Side-chain swaps in a minibinder against an archaeal HxlR-type protein

The starting design is a 73-residue minibinder that lays two helices against an archaeal HTH hxlR-type domain-containing protein. Its first helix runs across the target's strands and the loop between them, while its second rests mainly on the target's helices.

Target sequence: MQHSHYDMETRKNSTCPVERTLYILRDVWTFMILRDLCTESRGFNQLKKSVEGISSRMLSEKLKFLEEEGILDRNVENSRPIRVTYTLTEKGKSLSTVVESMRTWGESWITPSGKNCDN

Starting binder sequence: MSREDKLYAVQKAYVEAVTEAMKIVRKLRKEAKEAGDKEKYERLDNIHITLIMLEGKAEEEEFIEELLELIEQ

Here is the predicted structure of the unmutated complex.
Amino acid sequence: MQHSHYDMETRKNSTCPVERTLYILRDVWTFMILRDLCTESRGFNQLKKSVEGISSRMLSEKLKFLEEEGILDRNVENSRPIRVTYTLTEKGKSLSTVVESMRTWGESWITPSGKNCDN
Amino acid sequence: MSREDKLYAVQKAYVEAVTEAMKIVRKLRKEAKEAGDKEKYERLDNIHITLIMLEGKAEEEEFIEELLELIEQ
Repeated sequence: MQHSHYDMETRKNSTCPVERTLYILRDVWTFMILRDLCTESRGFNQLKKSVEGISSRMLSEKLKFLEEEGILDRNVENSRPIRVTYTLTEKGKSLSTVVESMRTWGESWITPSGKNCDN
Repeated sequence: MSREDKLYAVQKAYVEAVTEAMKIVRKLRKEAKEAGDKEKYERLDNIHITLIMLEGKAEEEEFIEELLELIEQ
């Protein structure tokens, strides 16, 4: 699994901008995290509950990666109780158009007969 | 000091400790990557992932209450 980060580093440097984008948008969990953060900042346990099926370890991997790529920030809020939240950066917010386009296309062309990855 | 103040102080200290550990690990991971030390990078990466999971414990009132109880023993 961890060797895939080095292969994805090669994709990060691709001359194809779509391939570079897919370095960030690499799986359905990444999309679900970004979609949830588009609406409001969220803490770790909020994200774990809202991103169905994600393990604590996988969520932590995604948050670490997205922060390293400048897609989100980790903020320690000066509140009582203390809250740690994740918030989209301007770079991360700019991906909302892509996420919304995919949602719209899926709604137009793929009709759910049961529960699936389009939530 | 009220109980609420004590719980806040314990939770704050826990979050600060995890945050400082993340800063150290992030710096070491960057240095390992620049040095080409893949084994050290991956070990530090796993530690960073673990720290993010531990930050989630700060959101659990039972965990913070348990820490305060043990401190007061």

All structures and outcomes here are computed, and none has been confirmed by experiment. Each mutant is made from, and compared with, the best design so far, called the template.

The first mutant swaps M to D at position 22, which lies against target R74, and E to K at position 60, a loop residue grazing target N45. The pair is predicted to be strongly deleterious. D22 forms a salt bridge with R74 and K60 meets N45, but hydrogen bonds from binder T19, E55 and E59 to target R74, Y86 and F44, respectively, disappear. The new carboxylate may disturb the network around R74, although neither swap is tested alone.

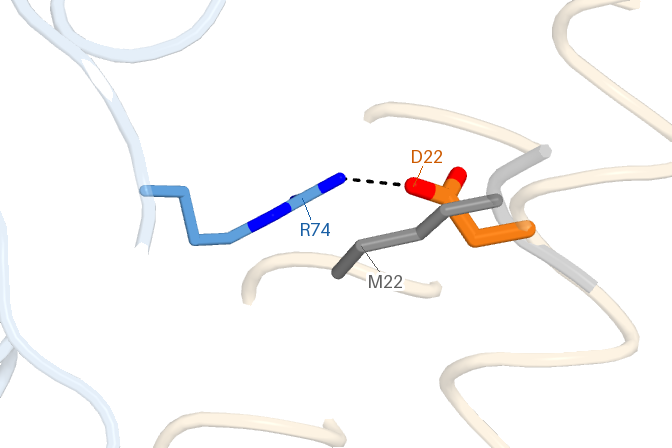
M to D at position 22 beside target R74, with the old side chain gray, the new one orange and target residues blue. In every panel, a dashed line is a polar contact in that particular model; some don't hold up in repeat predictions, and the text doesn't count them.

The next mutant changes E to K at positions 55 and 59, both in the second helix. E55 pairs with target R74, touches V84 and hydrogen-bonds to Y86, while E59 bonds to target F44 and N45. The predicted effect is strongly deleterious. No reliable binding arrangement emerges, plausibly because the reversed charges oppose the surface around R74.

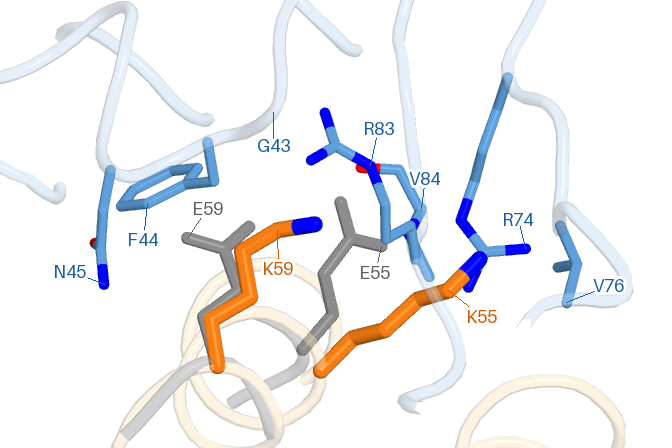
E to K at positions 55 and 59, overlaid on the earlier pose near target F44, N45, R74 and V84.

Swapping K to L at position 40 alters a second-helix residue with no lasting target contact. This is predicted to be beneficial, and L40 enters the template. Leucine makes no steady contact either, so the interface does not explain the gain; it may stabilize the binder's own helix.

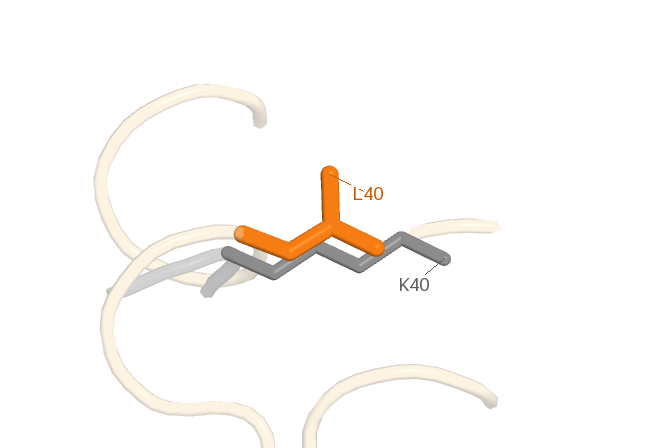
K to L at position 40, with no target residue near enough to draw.

In the first helix, V to R at position 15 is combined with R to S at position 29. V15 nestles against target V76 and I82, and R29 pairs with target E68. Together they are predicted to be strongly deleterious. R15 reaches target V84 and the I82 backbone, S29 loses the salt bridge, and binder E55 releases target Y86. A bulky charge on a nonpolar patch, the missing ion pair, or both could be responsible.

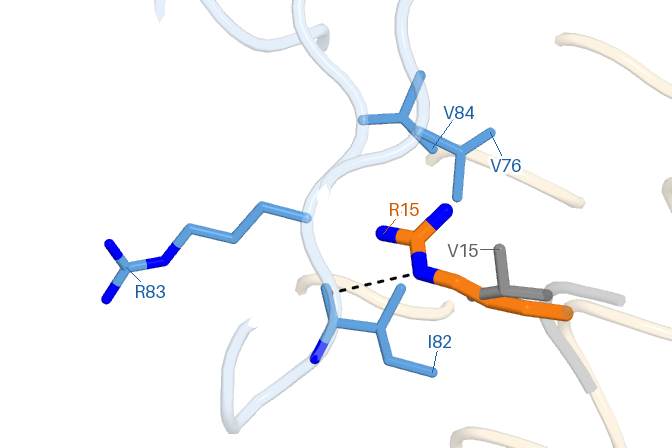
V to R at position 15, among target V76, I82, R83 and V84.

Another mutant carries E to Y at position 4, which has a backbone hydrogen bond with target R80, and E to V at position 55, the partner of target R74 and Y86. The prediction is deleterious. Y4 only brushes R80, and V55 retains just its contact with target V84. Valine can neither balance arginine's charge nor accept tyrosine's hydrogen bond, a likely cost, though Y4 may contribute.

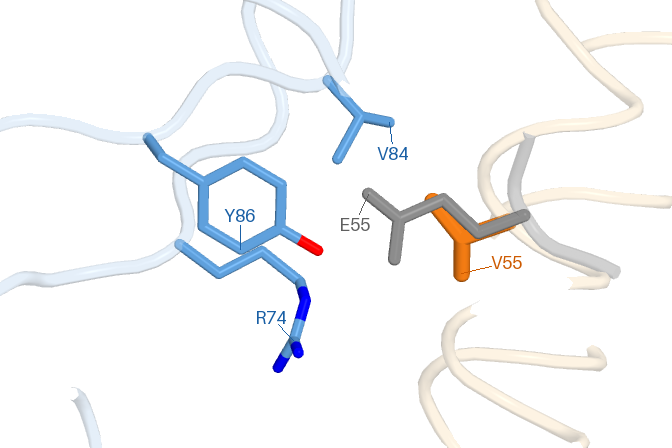
E to V at position 55, facing target R74, V84 and Y86.

Next, R to K at position 29 accompanies E to D at position 55, changing the salt-bridge partners of target E68 and R74. The combination is predicted to be beneficial, and both swaps join the template. K29 and D55 preserve the old interactions, while binder V15, I49 and I52 gain contacts with target V84, S60 and L63, respectively. Shorter side chains of the same charge may let the helices settle closer, but the credit cannot be divided.

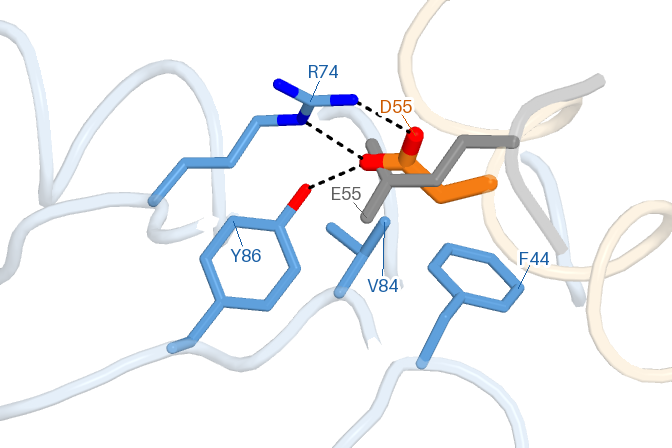
E to D at position 55, with target F44, R74, V84 and Y86.

M to R at position 22 and D to L at position 55 then replace neighbors of target R74, one resting against it and the other balancing its charge. This mutant is predicted to be strongly deleterious. R22 pairs with target E67 but sits near R74, and L55 touches R74 with no salt bridge or bond to target Y86. Adding positive charge while removing the acid probably leaves R74 poorly compensated.

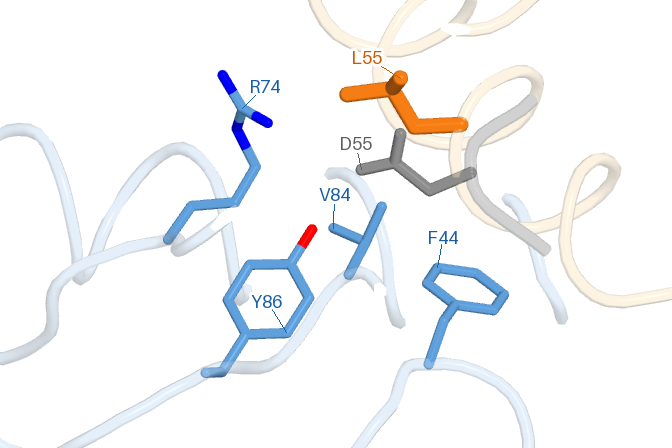
D to L at position 55, with target F44, R74, V84 and Y86.

Y to F at position 8 removes the hydroxyl from a ring lying on target R80 and I82. The swap is predicted to be neutral, and the template stands. F8 keeps these contacts and adds target P81, suggesting that the ring matters more than its hydroxyl.

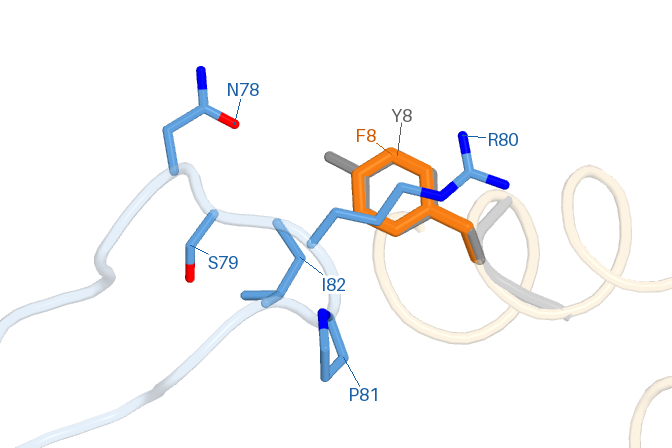
Y to F at position 8, beside target R80, P81 and I82.

K to S at position 38 shortens a second-helix side chain that has no persistent target partner. Its predicted effect is neutral, so it is not retained. Serine likewise forms no stable contact.

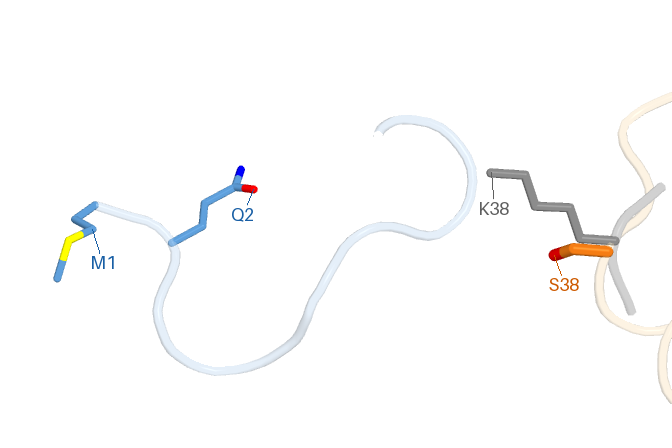
K to S at position 38, with target M1 and Q2.

M to E at position 53 puts a charge where methionine leans on target S56 and R57. The change is predicted to be neutral and is left behind. E53 maintains that packing and adds hydrogen bonds involving the backbone at target R57 and S60, perhaps offset by the cost of taking a carboxylate out of water.

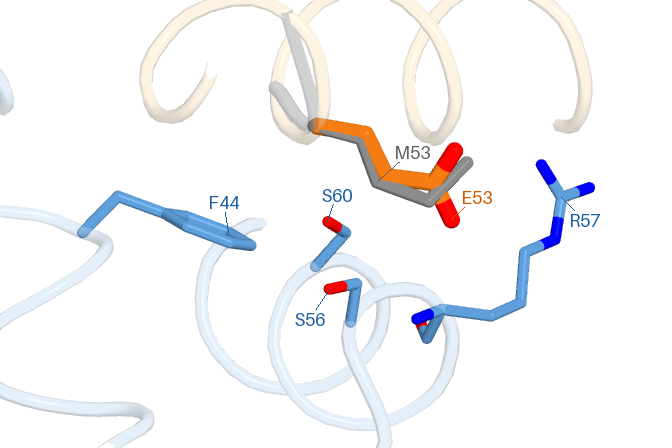
M to E at position 53, near target F44, S56, R57 and S60.

E to D at position 4 trims the residue whose backbone bonds with target R80. With a neutral prediction, the template keeps E4. The bond survives in D4, as expected for an interaction that depends little on side-chain length.

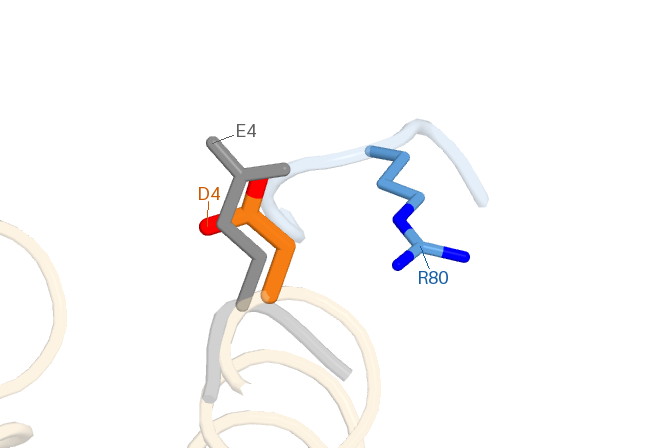
E to D at position 4, next to target R80.

M to H at position 22 exchanges the flexible chain against target R74 for a polar ring. The predicted outcome is neutral, and M22 stays. Histidine still lies against R74 and adds a hydrogen bond, which may merely replace one made with water.

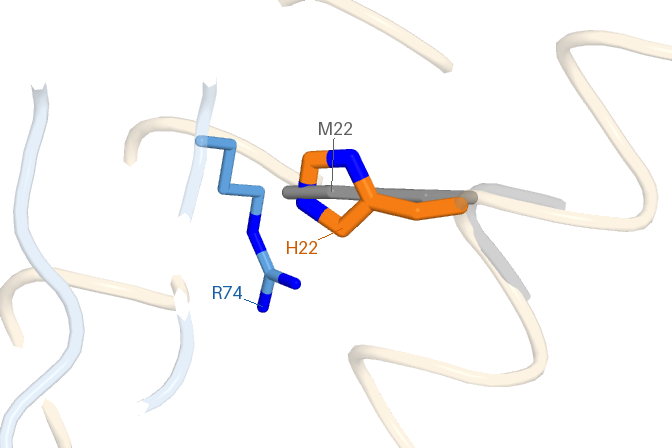
M to H at position 22, alongside target R74.

E to D at position 59 shortens the acid that bonds to target N45 and the backbone of F44 and N45. This is predicted to be neutral and is not adopted. D59 only skims target N45 and I82, so those hydrogen bonds appear dispensable, at least while an acid remains.

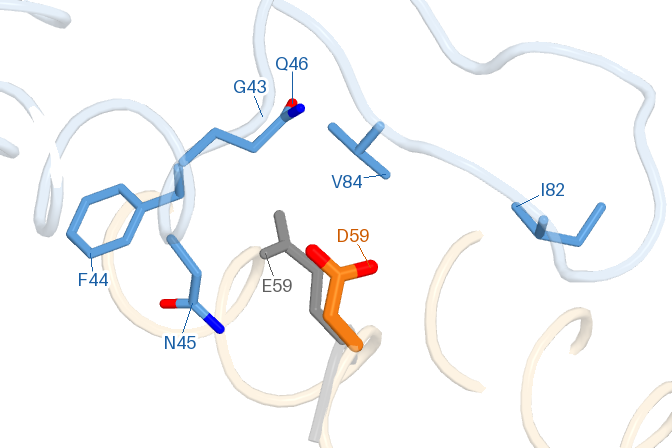
E to D at position 59, near target F44, N45 and I82.

V to A at position 15 is paired with M to I at position 53. Valine touches target V76, I82 and V84, and methionine touches target S56 and R57. A deleterious effect is predicted. A15 scarcely reaches its patch, I53 contacts target F44, S56 and S60, and binder E59 loses its hydrogen bonds. Poorer nonpolar filling at position 15 is a plausible cause, but the branched isoleucine could also matter.

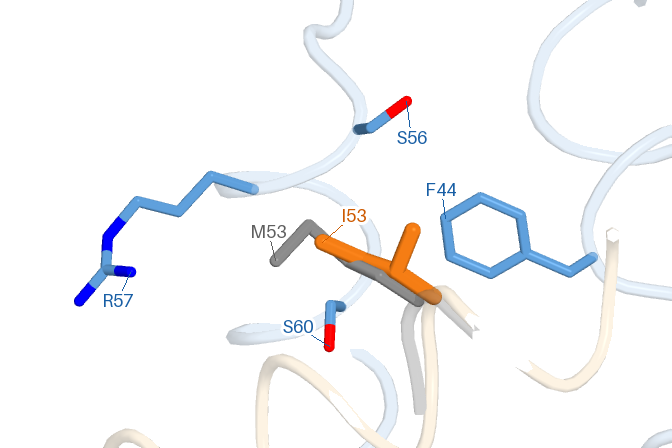
M to I at position 53, among target F44, S56, R57 and S60.

M to R at position 22, against target R74, returns with E to K at position 42, which lacks a steady target contact. The mutant is predicted to be neutral, leaving the template unchanged. R22 pairs with target E67 and bonds to Y86 despite the nearby charge of R74, while K42 stays unengaged. Arginine thus seems tolerable with D55 present, pointing to leucine at position 55 as the main liability in the earlier pairing.

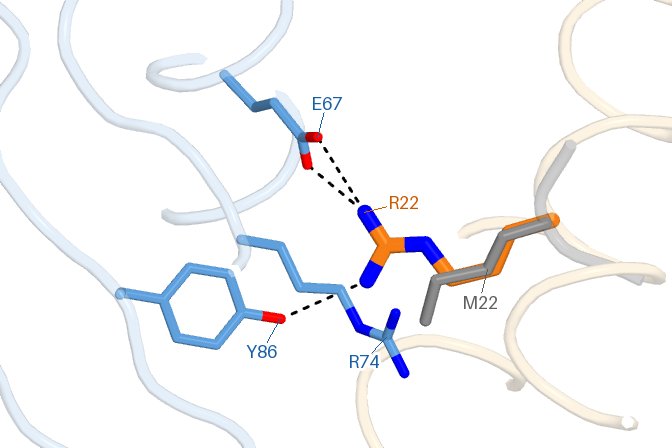
M to R at position 22, with target E67, R74 and Y86.

F replaces E at position 59, putting an aromatic ring in place of the acid bonded to target F44 and N45. The swap is predicted to be deleterious. F59 turns to target I82, R83 and V84, while binder E4, Q11 and I49 lose hydrogen bonds to target R80, I82 and S60. Since aspartate also gives up the original bonds without penalty, the ring's bulk or the lost charge is the likelier cause.

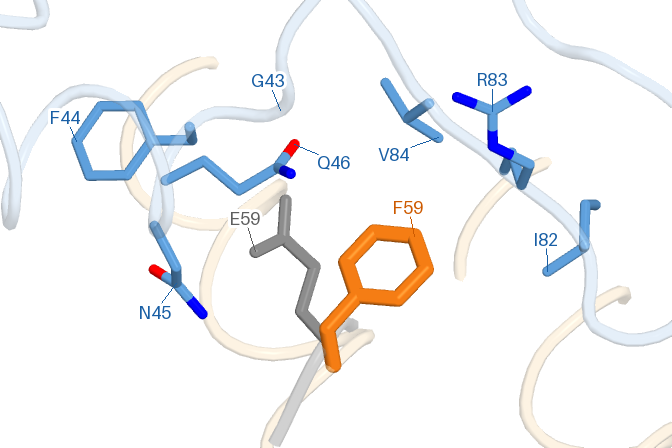
E to F at position 59, near target F44, N45, I82, R83 and V84.

The best design overall carries R to K at position 29, K to L at position 40 and E to D at position 55. Relative to the start, this set is predicted to be strongly beneficial, and the interface is modelled with confidence.

Final binder sequence: MSREDKLYAVQKAYVEAVTEAMKIVRKLKKEAKEAGDKELYERLDNIHITLIMLDGKAEEEEFIEELLELIEQ

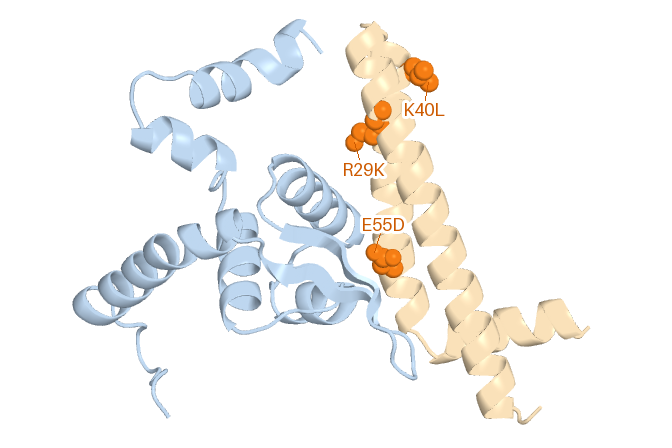
The final complex, with the target pale blue, the binder pale orange and the changed side chains as orange spheres.

The predictions favor, most clearly, an acid at binder position 55 facing target R74 and Y86, with aspartate faring best alongside lysine at position 29, opposite target E68. They also favor valine at position 15 on target V76, I82 and V84, and leucine at position 40, away from the interface. Either tyrosine or phenylalanine at position 8 covers the target's loop. Binder I49 and I52 supply packing against the target's helices, though neither is varied.

Position 22 accepts methionine, histidine or arginine when D55 is present, position 53 accepts methionine or glutamate, and position 59 takes either acid. The predictions disfavor phenylalanine at position 59 and, on the evidence of paired swaps, nonpolar residues at 55, charge reversal at 55 and 59, aspartate at 22, and arginine or alanine at 15.